Q: The target is a SigE family RNA polymerase sigma factor, with this sequence: MRHWRRTRRADLDADFRAWALARQAHLRRSAYLLCRDWHLAEDLTQNTLAKLYAAWHRINRGDTRDAYARRVLYRTFVDETRRGYRREYPGDDLPEAAAPEIDSELRVTLLDAVALLPPRCRAVIVLRFWEDLSVEDTAAALGCTTGTVKSQTSRGLAALRRRLTVDDGAGFGALLATGPGMRPARTETGR

The starting minibinder is: MSEEEIEELIEKVLEFVKKYLGEEAYEEALEIYREYLRRAKKSGDVETAFAYLIALGFFYLRYMR

Computed backbone of the complex, before any changes:
């Protein structure tokens, strides 16, 4: 029993682990922007990492690895929402009891407004503005035309503009109101 | 939201970036704003201005991890 002996597979596994450690935080935050739920975002991230690992021997270039990871993450998200898939998650027992908590009107943050976009439109907005991809690179990541990316960007921005109004006169306060950013809720609640 | 309101918000985001994220982040955010100004001279519409406000919002979120 000498499976610990160095092999080409062992080198690839170490390479994948190093790459994943360096990118895991960004993948999780990208998934959170898509799912707006840390449990769903973690599931999407792990599914993405599993797919990347299975294909790792075919991905030889560092730059191609990042582009491939984005493609897997975003296409997996879009495919799952198209199928009407719902994840079963056992007993989170979260005490959030659906408490509306605040006054009669909730502040609408950028993240909340993005989460209300249709799934493909949401993926386009997140790729264009969070991942900072060009129209062309976004089209490549989603496997669609640049015309589709342009139309979905325009629709997404129009929807965001309607939801992020400044009727309360405070300006863009809803966009900036979150403060802590995109940390997992369990991590942030500790302190 | 009018173009003027969007431009006021852009300025507020830039002030927040400078105050909370520092001078280097501010210079990066200014490059986003300069890109808006170049494109506004070509198209000059509310949708273009709003696109850059959204880009700045995501820029800010990226730094506020």
């Amino acid at each position: 029993m000498r499976h610990w002996r160095r092999t080409r597979r062992a080198d690839l596994d170490a390479d994948f682990r190093a790459w994943a450690l360096a990118r895991q935080a960004h993948l999780r935050r990208s998934a959170y922007l898509l799912c707006r739920d840390w449990h769903l975002a973690e599931d999407l991230t792990q599914n993405t990492l599993a797919k990347l690992y299975a294909a790792w021997h075919r991905i030889n270039r560092g730059d191609t690895r990042d582009a491939y990871a984005r493609r897997v993450l975003y296409r997996t998200f879009v495919d799952e929402t198209r199928r009407g898939y719902r994840r079963e998650y056992p007993g989170d027992d979260l005490p959030e009891a659906a408490a509306p908590e605040i006054d009669s009107e909730l502040r609408v943050t950028l993240l909340d407004a993005v989460a209300l976009l249709p799934p493909r439109c949401r993926a386009v907005i997140v790729l264009r503005f969070w991942e900072d991809l060009s129209v062309e690179d976004t089209a490549a990541a989603l496997g669609c035309t640049t015309g589709t990316v342009k139309s979905q960007t325009s629709r997404g921005l129009a929807a965001l503009r309607r939801r992020l109004t400044v009727d309360d006169g405070a300006g863009f306060g809803a966009l900036l109101a979150t403060g802590p950013g995109m940390r997992p809720a369990r991590t942030e609640t500790g302190r | 939201m009018s173009e003027e309101e969007i431009e006021e918000l852009i300025e507020k985001v830039l002030e927040f970036v400078k105050k909370y994220l520092g001078e280097e982040a501010y210079e990066e955010a200014l490059e986003i704003y300069r890109e808006y100004l170049r494109r506004a001279k070509k198209s000059g519409d509310v949708e273009t201005a709003f696109a850059y406000l959204i880009a700045l919002g995501f820029f800010y979120l990226r730094y506020m991890r």

All structures and binding effects here are computed predictions, not experimental measurements.

The first trial changes the binder's valine 46 to aspartate. What happens?

A: Val46, in helix 3, rests against the target's Arg161. Predicted binding is about the same, so the starting design remains the current lead. Aspartate could pair with arginine, but Asp46 makes no steady contact. The binder's Glu3 forms a salt bridge with target Arg161 instead, perhaps offsetting the loss.

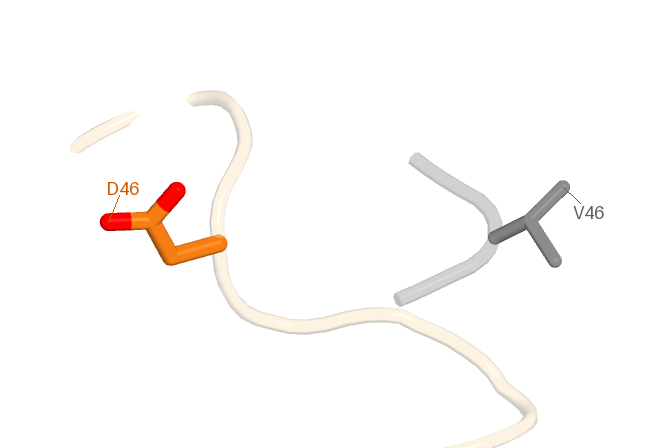
Valine 46 to aspartate, with the old side chain gray and the new one orange; target residues, blue in close-ups, are too distant to appear here. In every panel, a dashed line is a polar contact in that particular model; the text follows the consensus of the predictions, so the two can differ.

Q: What about alanine 55 to leucine with leucine 61 to glutamate?

A: Both sit in helix 3, Ala55 against the target's Phe129 and Leu61 against its Leu111. The variant is predicted to bind much more weakly and has no reliable pose. Crowding at 55 or a charge on a nonpolar surface at 61 could be responsible.

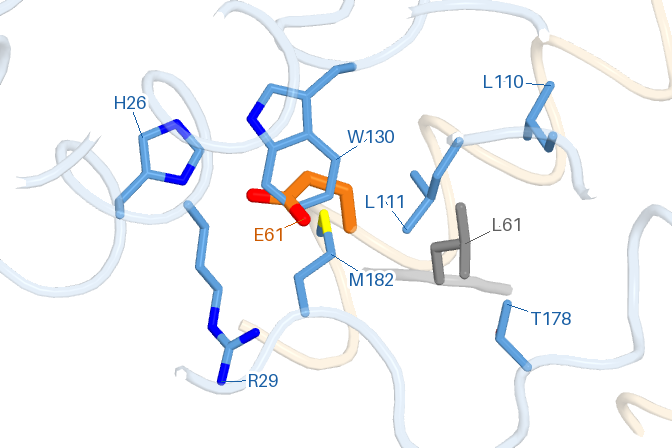
Leucine 61 to glutamate, with target residues including Leu110, Leu111 and Trp130.

Q: And phenylalanine 50 to isoleucine with leucine 53 to tyrosine?

A: In helix 3, Phe50 lies against the target's Leu157, Leu160, Arg161 and Leu164, while Leu53 meets its Phe172. Predicted binding is far weaker, and the model cannot place the binder confidently. Losing a broad ring and adding a bulky one nearby may each spoil the fit.

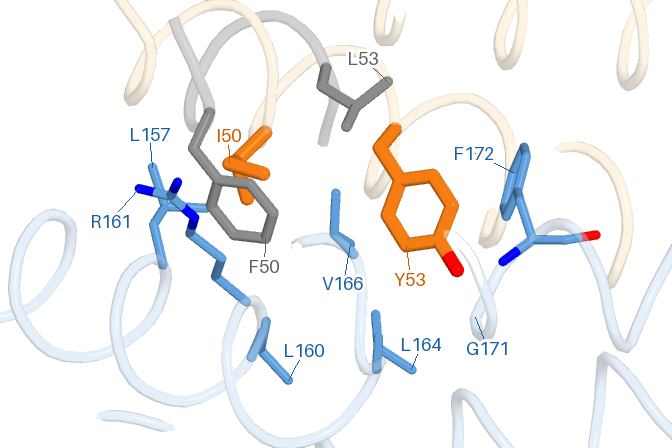
Phenylalanine 50 to isoleucine and leucine 53 to tyrosine, with target residues including Leu157, Leu160, Arg161 and Phe172.

Q: How does leucine 53 to glutamate fare alone?

A: This replaces the side chain touching the target's Phe172, and it is predicted to impair binding severely. No dependable pose emerges. A likely reason is that burying a carboxylate against an aromatic ring strips away its water without supplying a polar partner.

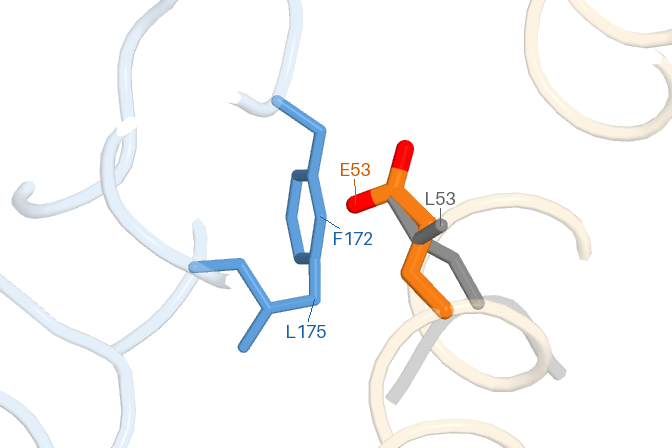
Leucine 53 to glutamate, with target Phe172 and Leu175.

Q: What does phenylalanine 58 to isoleucine do?

A: Phe58, in helix 3, nestles among the target's Leu110, Val114, Ile125, Phe129 and Trp130. The variant is a much poorer predicted binder, with no trustworthy placement. Isoleucine is also hydrophobic, so this pocket probably depends on the ring's shape and reach.

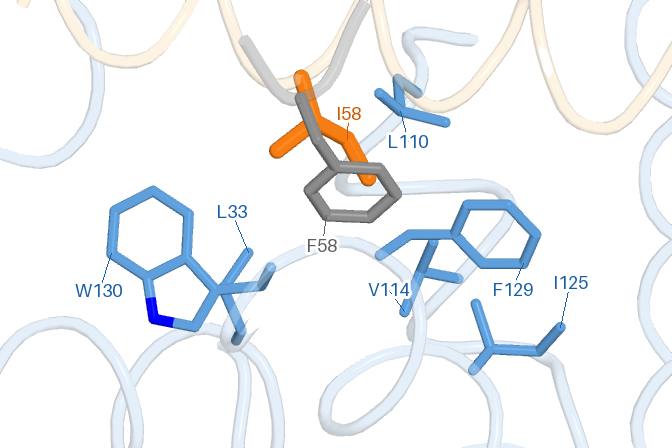
Phenylalanine 58 to isoleucine, with target residues including Leu110, Val114, Ile125, Phe129 and Trp130.

Q: The next trial pairs alanine 51 to leucine with arginine 62 to isoleucine. What follows?

A: On helix 3, Ala51 only grazes the target's Phe129 and Leu157. Arg62 lies against target Trp130 and hydrogen bonds to its backbone. By the model, this variant is far less likely to bind, and its pose is uncertain. Isoleucine's side chain cannot make that bond, and leucine may not fit at 51, but the effects cannot be separated.

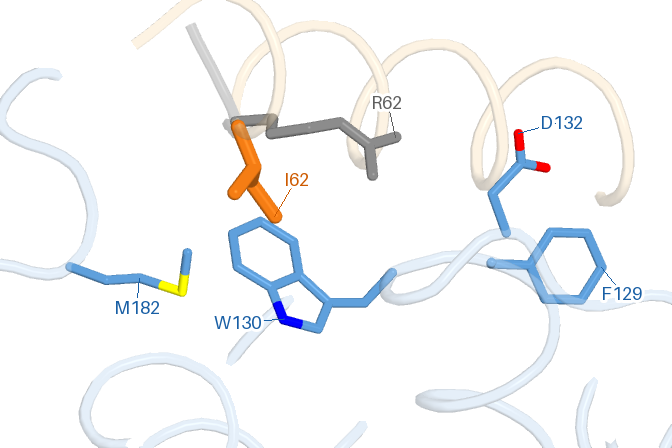
Arginine 62 to isoleucine, with target Phe129, Trp130, Asp132 and Met182.

Q: What about phenylalanine 50 to valine with glycine 57 to isoleucine?

A: Phe50 covers the target's leucines around Arg161, while Gly57, on the same binder helix, just brushes target Leu110 and Leu175. Predicted binding is weaker. The binder shifts, with Val50 retaining only target Leu157 and Arg161, and Ile57 reaching target Leu106, Leu110 and Phe172. Other contacts appear, but the binder's Ile54, Ala55 and Leu61 all lose packing, which may outweigh the gains.

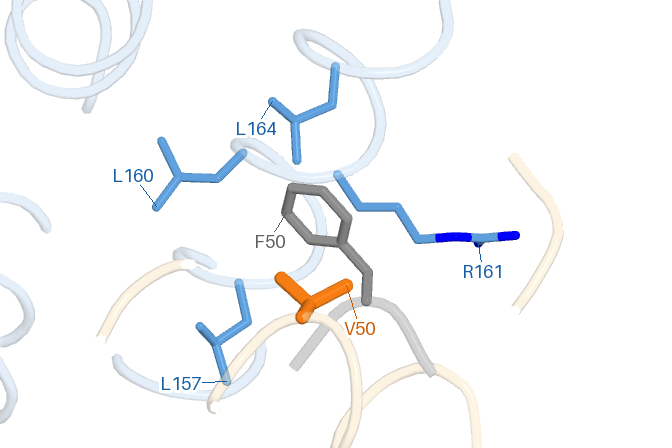
Phenylalanine 50 to valine, with target Leu157, Leu160, Arg161 and Leu164.

Q: And leucine 53 to asparagine with phenylalanine 58 to tyrosine?

A: Leu53 contacts the target's Phe172, and Phe58 fills the pocket beside its Phe129. The pair is predicted to impair binding greatly, leaving no reliable pose. Both mutations bring polar groups to nonpolar surfaces, a plausible cost at either site.

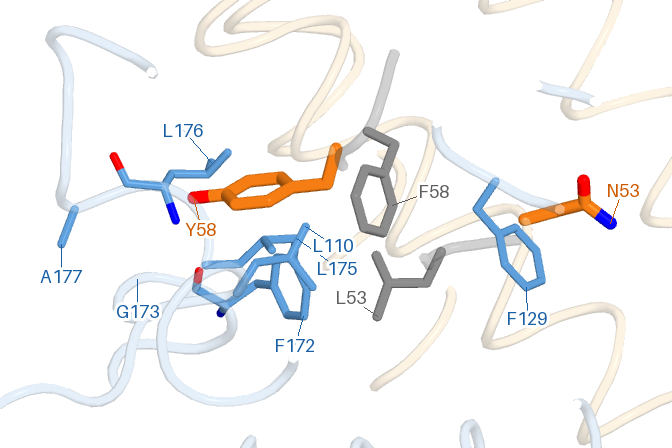
Leucine 53 to asparagine and phenylalanine 58 to tyrosine, with target residues including Leu110, Phe129 and Phe172.

Q: What comes of phenylalanine 16 to tyrosine with valine 46 to threonine?

A: Phe16, in helix 1, touches the target's Leu176, and Val46 its Arg161. Predicted binding is essentially unchanged, and neither mutation is kept. Tyr16 meets target Phe172, Thr46 has no steady partner, and the binder's Leu9 gains target Val166. Both mutated sites seem peripheral enough to tolerate a hydroxyl.

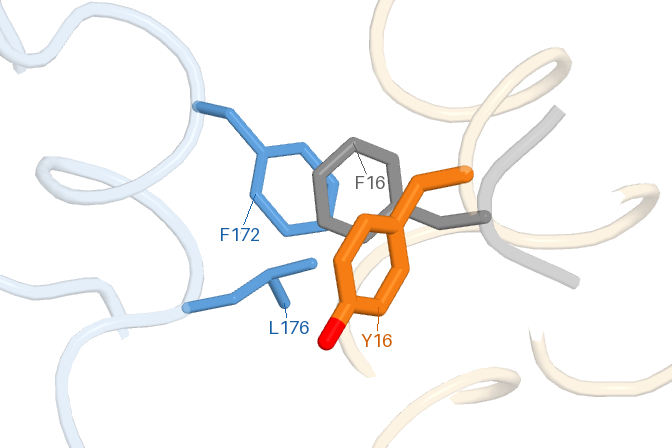
Phenylalanine 16 to tyrosine, with target Phe172 and Leu176.

Q: What about leucine 53 to tyrosine together with phenylalanine 58 to tyrosine?

A: The old residues meet the target's Phe172 and its Phe129 pocket, respectively. This variant is predicted to bind far more weakly, and its placement is unresolved. The larger, hydroxyl-bearing side chains may suit these hydrophobic sites poorly, though neither mutation is tested alone.

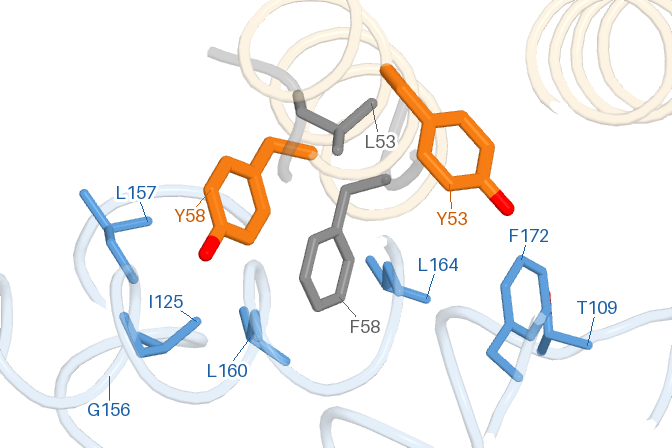
Leucine 53 and phenylalanine 58 to tyrosine, with target residues including Ile125, Leu157, Leu160 and Phe172.

Q: And leucine 53 to phenylalanine with tyrosine 60 to lysine?

A: Leu53 leans on the target's Phe172, and Tyr60, also in helix 3, on its Leu176. The result is a much poorer predicted binder. Phe53 contacts target Leu175 instead, while Lys60 keeps target Leu176 and hydrogen bonds to the backbone of both leucines. The binder's Met1 loses its hydrogen bond to target Arg161. The new bonds apparently cannot make up for what is lost.

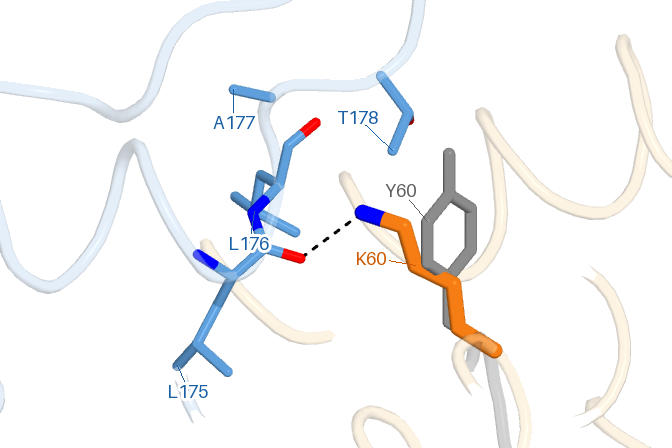
Tyrosine 60 to lysine, with target Leu175, Leu176, Ala177 and Thr178.

Q: How does phenylalanine 58 to leucine do?

A: The original ring spans the target pocket from Val114 and Ile125 to Trp130. With leucine, predicted binding is much weaker. Leu58 keeps target Leu110, Phe129 and Trp130 but misses Val114 and Ile125. The pose shifts, and the binder's Leu61 trades target Leu111 for Trp130. Like isoleucine, leucine probably underfills the pocket.

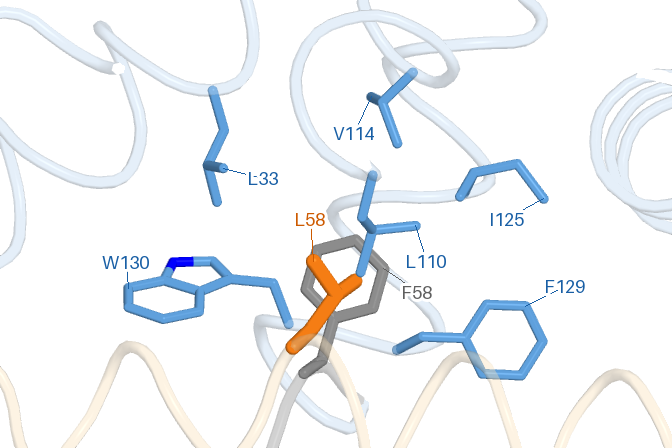
Phenylalanine 58 to leucine, with target residues including Val114, Ile125, Phe129 and Trp130.

Q: What about arginine 62 to proline?

A: Arg62 holds the target's Trp130 through packing and a backbone hydrogen bond. The model makes this variant far less likely to bind and finds no convincing pose. Proline, like isoleucine, lacks the side-chain donor, and it may also distort the end of helix 3.

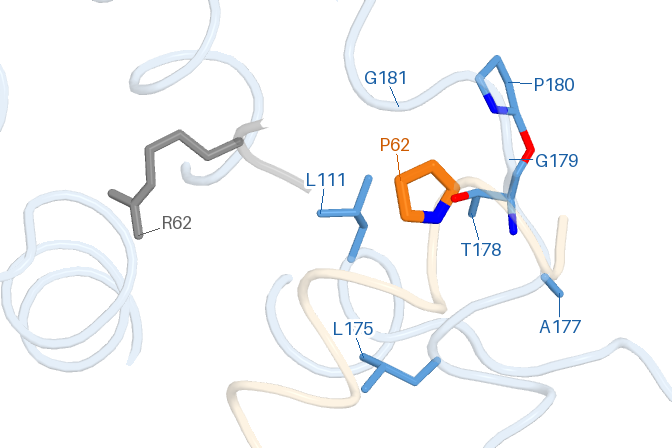
Arginine 62 to proline, with target residues including Leu111, Leu175 and Pro180.

Q: And valine 13 to serine?

A: Val13, in helix 1, makes only glancing contact with the target's Phe172 and Leu176. The variant is predicted to bind more tightly and becomes the current lead. Ser13 merely grazes target Phe172, and the binder's Val46 loses its contact with target Arg161, so the contacts do not explain the gain.

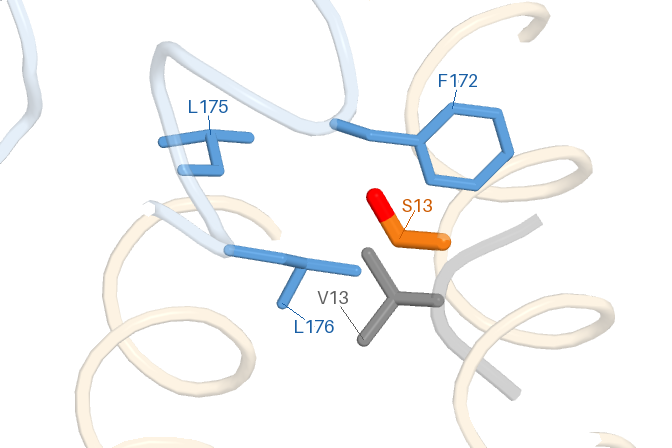
Valine 13 to serine, with target Phe172, Leu175 and Leu176.

Q: With Ser13 in place, what do methionine 1 to histidine and tyrosine 36 to leucine do?

A: Met1, in the opening loop, touches the target's Leu164 and hydrogen bonds through its backbone to target Arg161. Tyr36, in helix 2, skims target Phe129. Predicted binding is far weaker than for the current lead. His1 keeps the bond but moves onto target Thr165, and Leu36 has no steady contact. These modest changes do not clearly account for so large a drop.

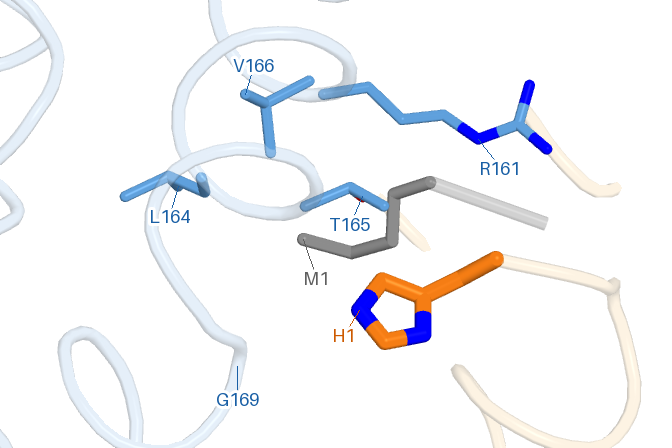
Methionine 1 to histidine, with target residues including Arg161, Leu164 and Thr165.

Q: What about tyrosine 60 to valine with arginine 65 to tryptophan?

A: Tyr60 rests on the target's Leu176, while Arg65, at the binder's tail, hardly reaches target Arg29 and Arg183. This variant is a better predicted binder and becomes the current lead. Val60 retains target Leu176. Trp65 hydrogen bonds through its backbone to target Arg29 and settles among that residue and the target's Tyr32, Leu33, Trp38, Trp130, Pro180 and Met182. The binder's Leu61 also takes over a contact with target Leu33 from Phe58. Burying the large indole in this mostly nonpolar patch plausibly helps, although neither mutation is isolated.

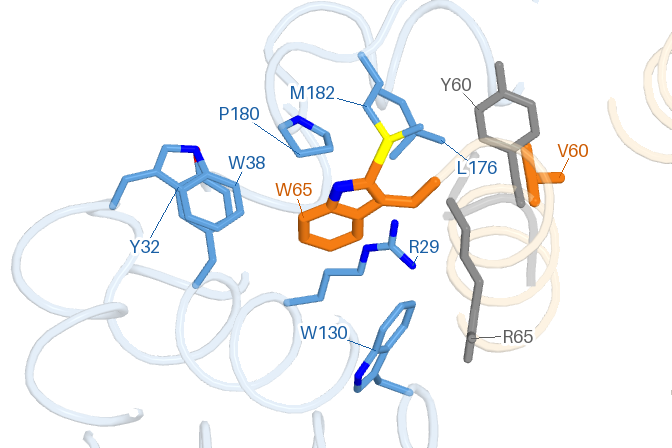
Tyrosine 60 to valine and arginine 65 to tryptophan, with target residues including Arg29, Tyr32, Trp38, Trp130 and Leu176.

Q: And phenylalanine 16 to tyrosine with alanine 55 to arginine?

A: In the current lead, Phe16 has no steady partner, and Ala55 touches the target's Phe129. Predicted binding stays about level, so neither mutation is carried forward. Tyr16 meets target Gly173, Arg55 keeps target Phe129, and the binder's Glu47 gains packing against target Ser154. Position 55 apparently accepts a long, flexible side chain, so size alone is unlikely to explain the earlier result involving leucine there.

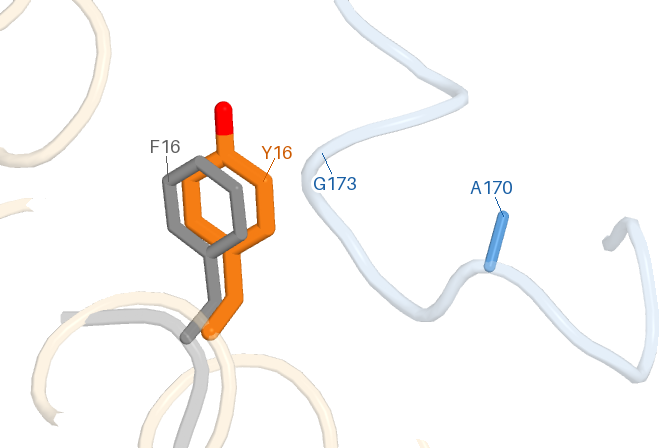
Phenylalanine 16 to tyrosine, with target Ala170 and Gly173.

Q: Which design comes out best overall?

A: The one carrying valine 13 to serine, tyrosine 60 to valine and arginine 65 to tryptophan. It is predicted to bind much more tightly than the starting design. Its interface is confidently modelled, with Ser13 now hydrogen bonding to the backbone of target Phe172.

Its sequence is: MSEEEIEELIEKSLEFVKKYLGEEAYEEALEIYREYLRRAKKSGDVETAFAYLIALGFFVLRYMW

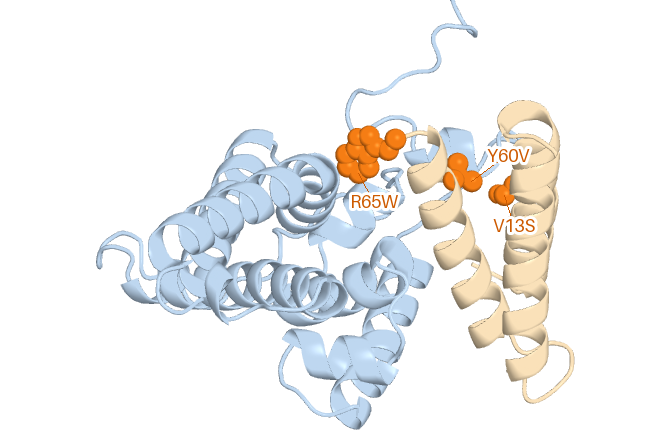
The whole final complex, with the target pale blue, the binder pale orange and side chains that differ from the start as orange spheres.

Q: What does this target want from a binder?

A: The predictions favor a closely fitted hydrophobic face on helix 3. The clearest preference is phenylalanine at 58, in the pocket formed by the target's Leu110, Val114, Phe129 and Trp130. They also favor leucine at 53 against target Phe172, and arginine at 62 bonding to the target backbone at Phe129 and Trp130. The binder's Phe50 and Ile54 cover target Leu157 and Leu160, though 50 changes only in paired mutations and 54 is untested.

At the edges, the predictions favor serine at 13, and tryptophan at 65 together with valine at 60. Binder positions 16 and 46 look tolerant. The changes to avoid are aliphatic replacements at 58, a negative charge at 53 and proline at 62. Paired mutations also cast doubt on aromatic rings or asparagine at 53, tyrosine at 58, smaller side chains at 50 and glutamate at 61.